Client: The target is hydrogenase maturation factor HypA from Synechococcus sp.

Target sequence: MHELSLATALVETALWQAVQAEAQQIVSLKLRLGTWAGVDAEALRFAFSLVQQDTIAASAQLVIESVPAQFRCQTCGQQTPPPLLAACSHCGSDRWQLQQGRELQLQSMEVV

Starting minibinder: QKNKKKRRKIELEEDIPFSSGSFKELFKGKDPEAIEAFYRLKRTPGNSDAAKEAVKEVKKLFQ

Consultant: The structures and binding effects here are all computed predictions, and none is an experimental measurement.

Client: Binder L26 rests against target W16. Does binding get worse or better with L26->I?

Consultant: Worse, by prediction, so the starting design remains the reference, the best design so far. The mutant cannot be placed reliably on the target, leaving no contacts to interpret. Isoleucine branches next to the backbone, which may suit the binder's first helix poorly.

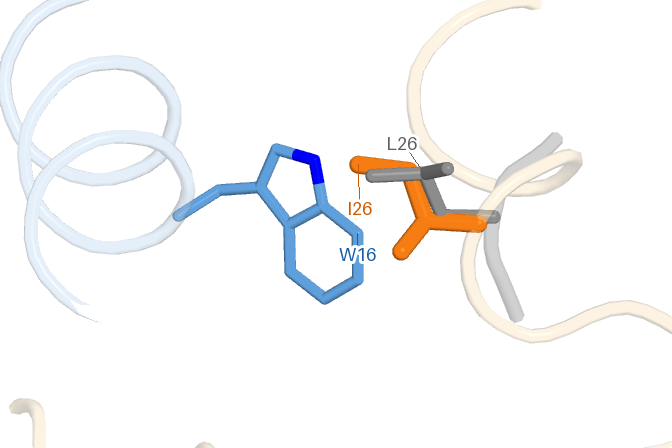
L26->I is shown by target W16, with the old side chain gray, the new one orange and target residues blue. Here and below, any dashes link polar atoms that lie close in one sampled model; the text counts only contacts that most of the models share.

Client: Binder I10, in the strand, touches target M109 and V111 and pairs its backbone with M109. Assume I10->F is introduced. Is binding predicted to drop?

Consultant: No, it's predicted to stay about level, and the reference stands. Phenylalanine keeps those contacts and reaches target A21, while binder F27 replaces L26 against target W16. The site seems to accept a larger hydrophobic group without rewarding it.

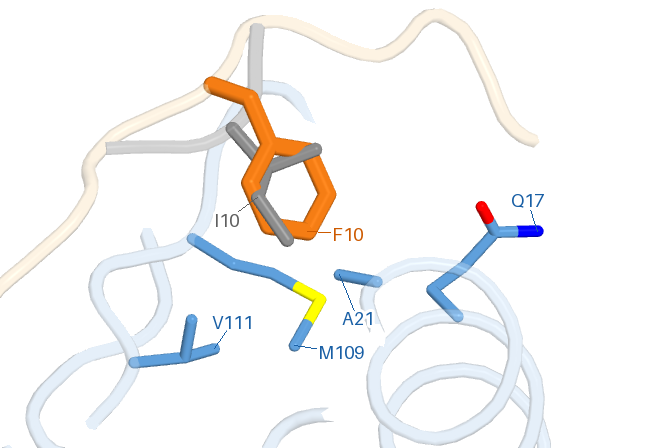
I10->F is shown with target Q17, A21, M109 and V111.

Client: Binder loop residue L12 contacts target Q17, L106, Q107 and S108, with a backbone hydrogen bond to Q107. Tell me what L12->P does to affinity.

Consultant: It raises predicted affinity, making this mutant the reference. Proline only grazes target Q17, Q107 and S108, so contacts don't explain the gain. Its ring may hold the loop in a shape suited to binding.

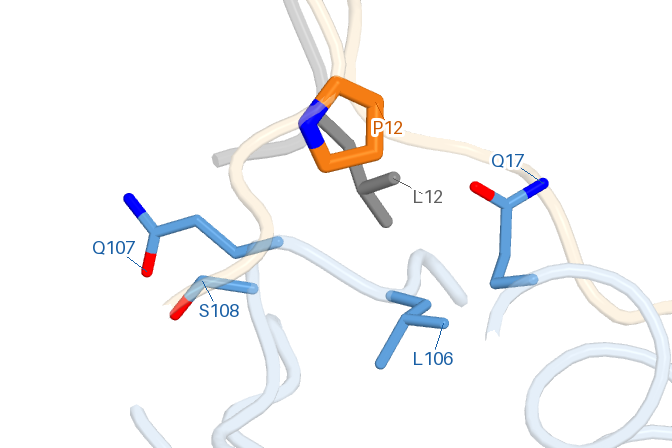
L12->P is shown with target Q17, L106, Q107 and S108.

Client: Next in that loop, binder E13 has no lasting target contact. Is E13->L an upgrade over the reference?

Consultant: No, it's a predicted downgrade, so E13 stays. Leucine touches target Q107, and its backbone bonds to Q105 and L106. However, binder D15 loses its salt bridge to target R32, and binder I10 leaves target V111. The new bonds may come at the price of a better arrangement.

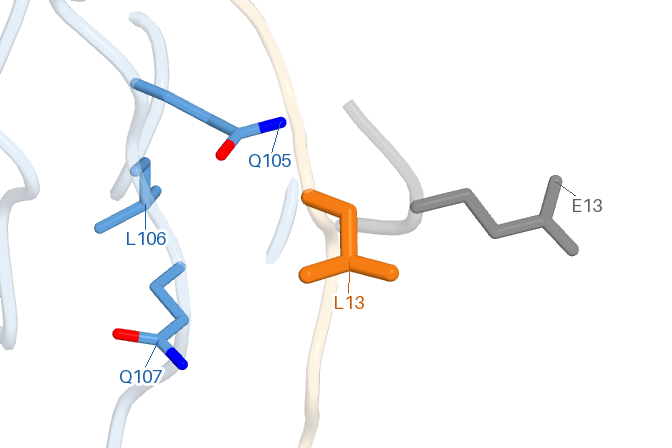
E13->L is shown with target Q105, L106 and Q107, the old binder overlaid on the new pose.

Client: Binder V55, in the third helix, meets target E22 and A23. Is binding worse or better with V55->I?

Consultant: Most likely neither, according to the predictions, and valine stays. Isoleucine lies against target V19 and E22. It shares valine's branching, which probably lets it fill the site similarly.

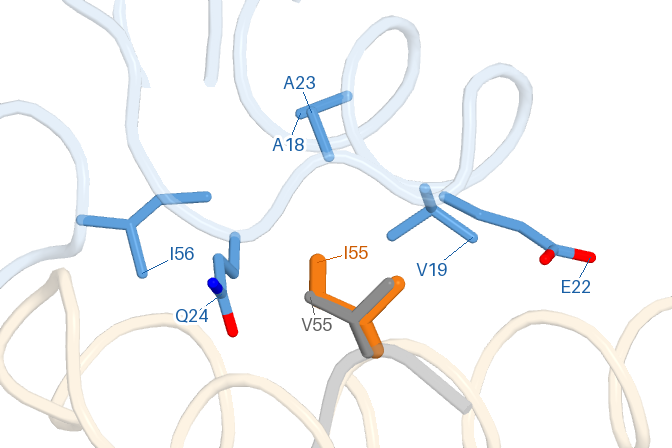
V55->I is shown among target residues including V19, E22 and A23.

Client: Binder K9 grazes target S108, M109 and E110, and binder P45 grazes target D54, T55 and I56. Binder D15 has its salt bridge to target R32 and touches Q105 and Q107. With K9->E, D15->Q and P45->Y together, is binding predicted to drop?

Consultant: Yes, it's predicted to drop sharply, and none is kept. No dependable bound structure emerges. Removing the charge facing target R32 or adding an acid near target E110 could hurt, but the substitutions' effects can't be separated.

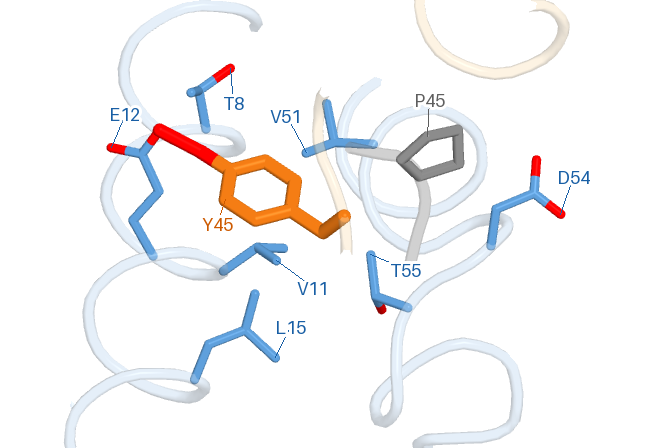
P45->Y is shown with target residues including E12, L15, D54 and T55, the old binder overlaid on the new pose.

Client: Binder S20, in a loop, brushes target A9. Binder F38, in the second helix, contacts target E12 and L15, while binder K56, in the third, has no stable partner. Tell me what S20->P, F38->W and K56->R do to affinity.

Consultant: They raise predicted affinity greatly, and all three enter the reference. Proline settles against target S5 and L6, tryptophan adds target W16 to the old contacts, and arginine still has no stable partner. A stiffer loop and a broader aromatic ring are plausible reasons, though no substitution can be credited alone.

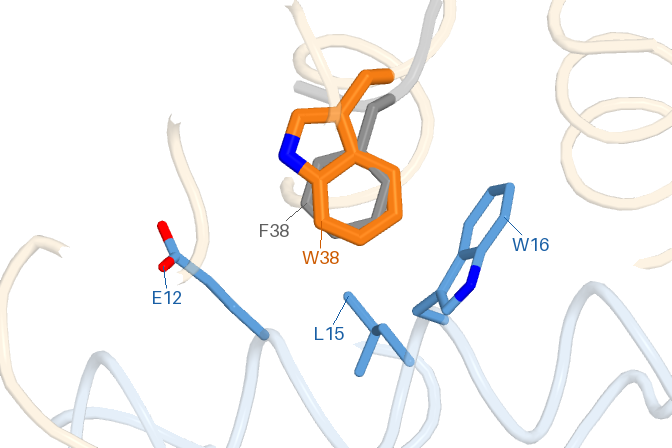
F38->W is shown with target E12, L15 and W16.

Client: Binder R8 touches and hydrogen-bonds to target A21 and V111, binder F23 lies against target E12 and W16, and binder G46 skims target Q24, T55 and I56. Are R8->Y, F23->E and G46->T together an upgrade?

Consultant: No, they're a predicted downgrade and are set aside. Tyrosine preserves the strand contacts and threonine bonds to the backbone of target I56, but glutamate loses target W16 and sits near the like charge of E12. That repulsion is a suspect, although binder R7 also loses its salt bridge to target E110.

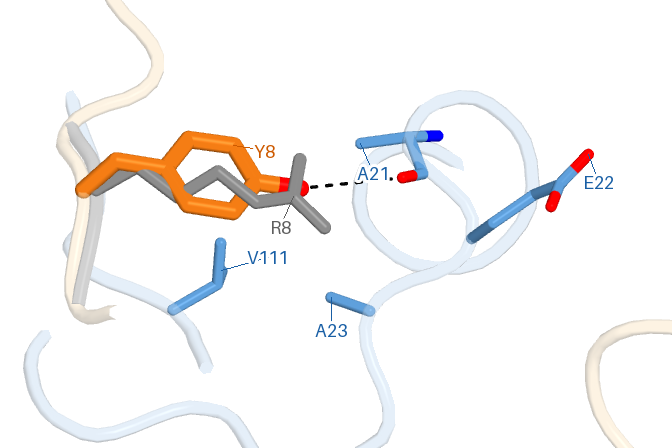
R8->Y is shown with target A21, E22, A23 and V111.

Client: Binder loop residue F18 nestles among target L6, A9, L10, L31, L104 and Q105, pairing its backbone with L104. Does binding get worse or better with F18->D?

Consultant: Worse, the predictions say, so F18 stays. Aspartate only brushes target L6, and binder D15 loses target R32 and Q105. A small charged group is probably a poor replacement for a ring in this largely hydrophobic pocket.

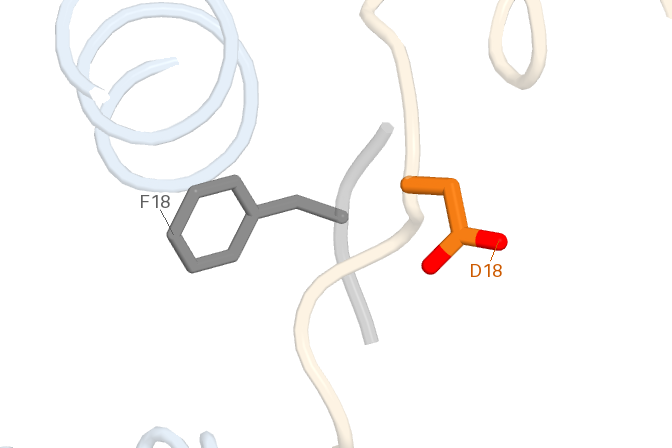
F18->D is shown with the old binder overlaid on the new pose and no target residue close enough to draw.

Client: Binder P20 sits against target S5 and L6. Assume P20->I is introduced. Is binding predicted to drop?

Consultant: Yes, it's predicted to drop, and proline is retained. Isoleucine keeps target S5 but loses L6, and the salt bridge to target R32 disappears. Hydrophobic bulk apparently can't replace proline's shape or its restraint on the backbone.

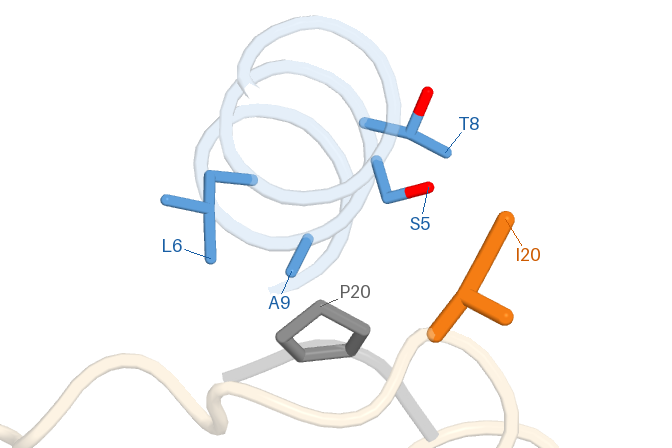
P20->I is shown with target S5, L6, T8 and A9.

Client: Binder L26 leans on target W16. Tell me what L26->F does to affinity.

Consultant: It leaves predicted affinity about unchanged, so the reference holds. Phenylalanine also meets target W16, with some contacts traded elsewhere. An aromatic ring seems to offer little beyond leucine here.

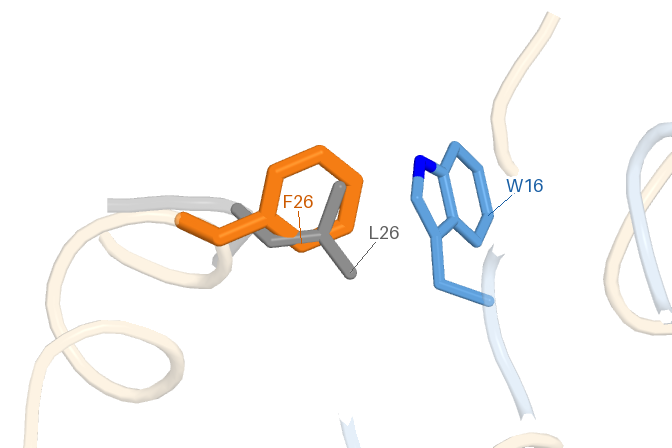
L26->F is shown beside target W16.

Client: In the present reference, binder V55 touches target V19, E22 and A23. Is V55->L an upgrade?

Consultant: No, it's a large predicted downgrade, and valine stays. Leucine keeps target V19 but swaps E22 and A23 for I56, while binder T44 loses its backbone bonds to target D54 and I56. Since isoleucine is tolerated, shape probably matters more than size: branching farther out may displace the neighboring binder loop.

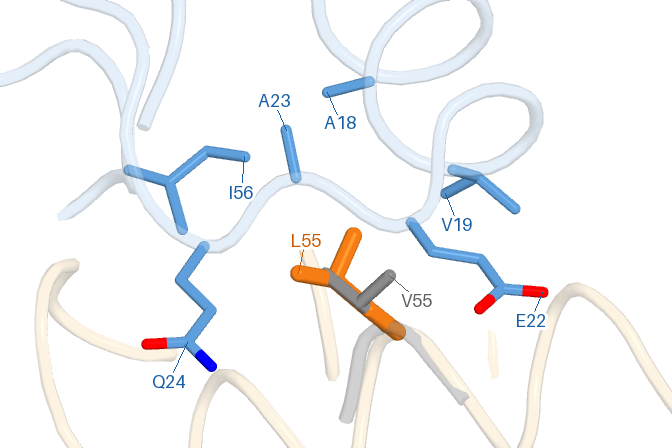
V55->L is shown among target residues including V19, E22, A23 and I56.

Client: Binder K6 grazes target V111 and V112, and binder G46 skims target Q24, T55 and I56. Binder I16 touches target T13 and Q17 and pairs its backbone with L106. Is binding worse or better with K6->E, I16->V and G46->A?

Consultant: Worse, as modelled, and none carries forward. Glutamate makes the same faint contacts, alanine meets target Q25 and I56, and valine keeps the backbone bond but loses target T13 and Q17. Binder T44 also loses its bond to target D54. The shorter side chain or the loss of glycine's flexibility could be responsible.

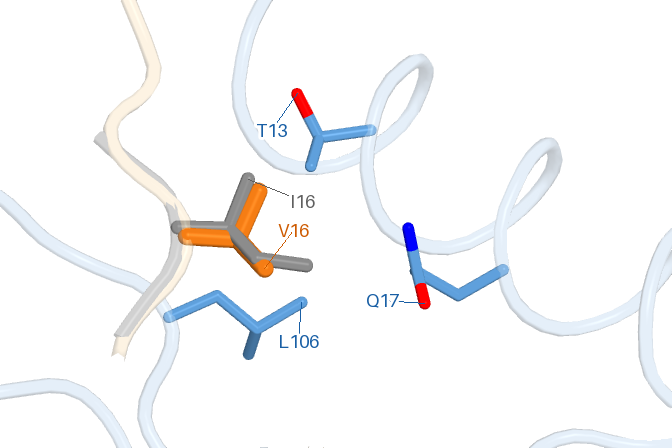
I16->V is shown with target T13, Q17 and L106.

Client: Binder F23 contacts target E12 and W16, and binder V55 contacts target V19, E22 and A23. Binder K59 touches target V19, hydrogen-bonds to Q20 and forms a salt bridge with E22. Given F23->H, V55->M and K59->R, is binding predicted to drop?

Consultant: Yes, it's predicted to drop steeply, leaving the reference in place. The mutant has no trustworthy placement, so contacts can't explain the loss. Methionine, like leucine, lacks valine's branching next to the backbone, but any of the three could contribute.

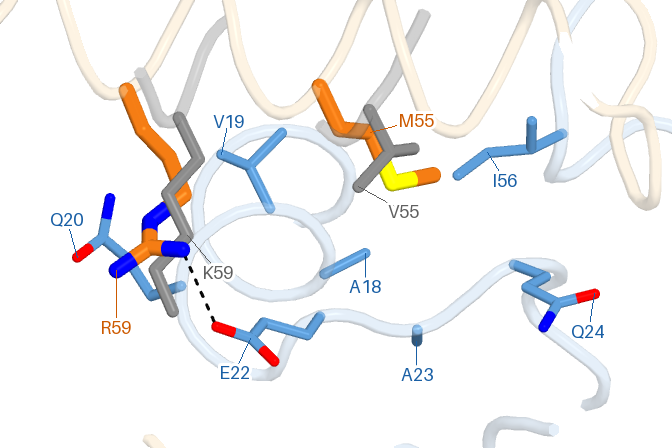
V55->M and K59->R are shown with target residues including V19, Q20, E22 and A23.

Client: Binder P20 has target S5 and L6 as partners. Tell me what P20->L does to affinity.

Consultant: It lowers predicted affinity, so P20 remains. Leucine finds no lasting hold on the target. Together with the isoleucine result, this suggests that the loop benefits from proline's compact, rigid ring.

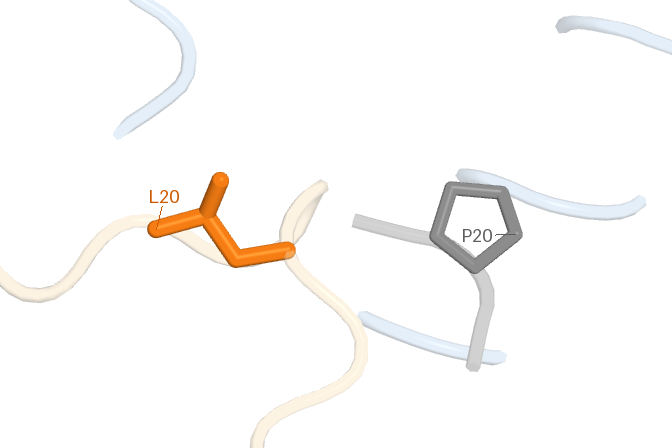
P20->L is shown with the old binder overlaid on the new pose and no target residue near enough to draw.

Client: Binder loop residue I16 lies against target T13 and Q17, with its backbone bonded to L106. Is I16->Y an upgrade?

Consultant: No, it's a predicted downgrade and isn't adopted. Tyrosine retains target T13 and the backbone bond but loses Q17, and the adjacent binder D15 loses its salt bridge to target R32. The ring may be too bulky for the loop to sit as before.

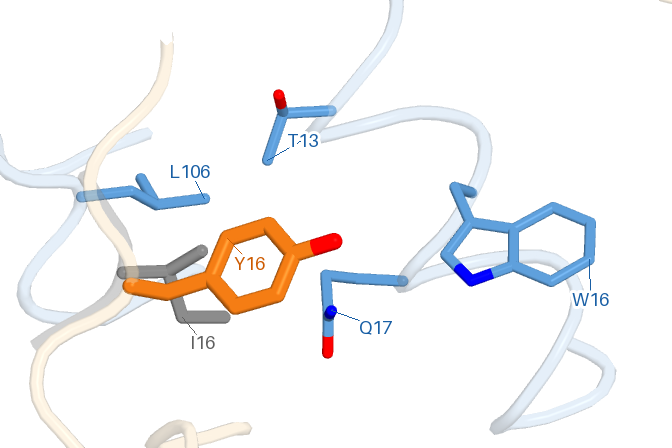
I16->Y is shown with target T13, W16, Q17 and L106.

Client: Binder L26 contacts target W16. Does binding get worse or better with L26->R?

Consultant: Slightly better, by prediction, and this mutant becomes the reference. Arginine also lies against target W16, so the contacts alone don't explain the gain. Its positive charge may interact favorably with the aromatic ring, something leucine, isoleucine and phenylalanine can't offer.

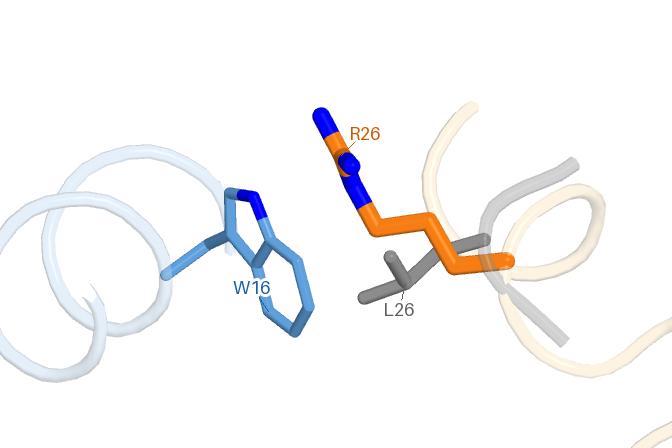
L26->R is shown beside target W16.

Client: Binder E13 has no stable partner, binder D15 pairs with target R32 and touches Q105 and Q107, and binder T44 makes backbone bonds to target D54 and I56. Assume E13->L, D15->S and T44->A are introduced. Is binding predicted to drop?

Consultant: Yes, it's predicted to drop a long way, and all are discarded. Leucine has no lasting contact, serine keeps only target Q105, and alanine merely skims target D54, T55 and I56. Losing anchors in two loops probably hurts, and E13->L is already unfavorable alone in an earlier reference, but their shares are unknown.

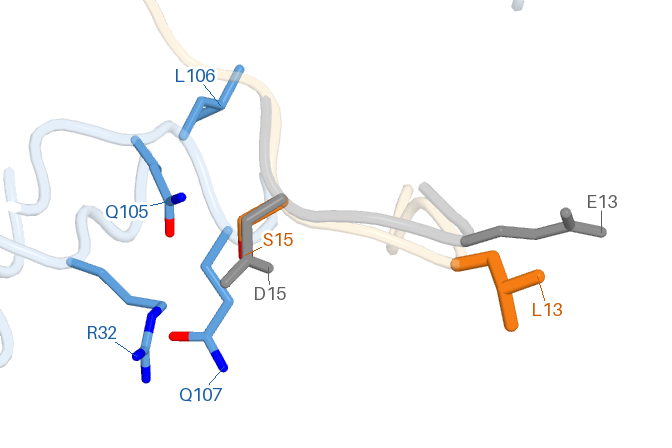
D15->S and E13->L are shown with target R32, Q105, L106 and Q107.

Client: Binder K6, in the opening loop, lightly touches target V111 and V112. Tell me what K6->E alone does to affinity.

Consultant: It leaves predicted affinity about unchanged, so lysine stays. Glutamate touches the same residues just as lightly, suggesting that charge matters little here. The earlier loss alongside I16->V and G46->A therefore more likely comes from one or both of those.

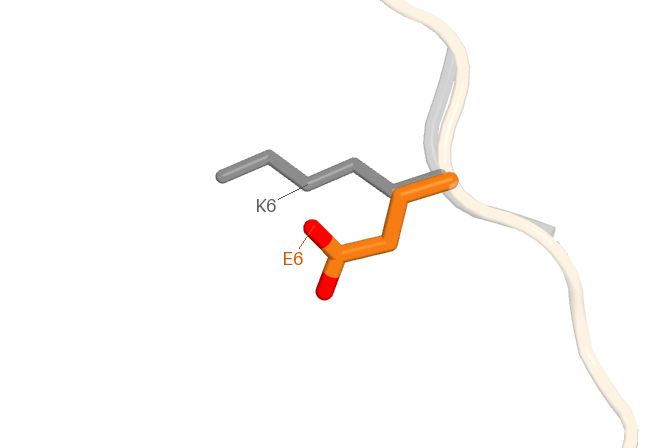
K6->E is shown with no target residue close enough to draw.

Client: Which design is best overall?

Consultant: The one carrying L12->P, S20->P, L26->R, F38->W and K56->R. It is predicted to bind far better than the start, with moderate confidence in its modelled interface.

Its sequence: QKNKKKRRKIEPEEDIPFSPGSFKERFKGKDPEAIEAWYRLKRTPGNSDAAKEAVREVKKLFQ

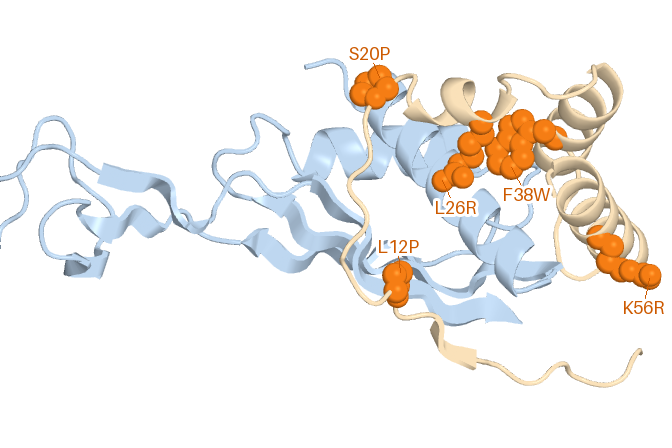
The whole final complex is shown with the target pale blue, the binder pale orange and side chains that differ from the start as orange spheres.

Client: What does this target want from a binder?

Consultant: The predictions favor hydrophobic anchors supported by backbone pairing. Binder F18 supplies a ring to the pocket around target L10, L31 and L104. Binder F23, W38 and F62 set aromatic groups against target W16, with arginine slightly preferred at binder position 26. The backbones of binder R8, I10, I16 and F18 pair with target V111, M109, L106 and L104 respectively, and binder T44 pairs with target D54 and I56. Complementary charges link binder R7, D15, K42 and K59 to target E110, R32, E12 and E22, in that order.

Within the binder, the predictions also favor proline at 12 and 20, isoleucine at 16, isoleucine or phenylalanine at 10, and valine or isoleucine at 55. They argue against aspartate at 18, tyrosine at 16, isoleucine at 26 and leucine at 13 or 55. Less directly, they warn against placing an acid beside target E12, or gaining local contacts at the cost of the salt bridge to target R32 or the backbone bonds of binder T44.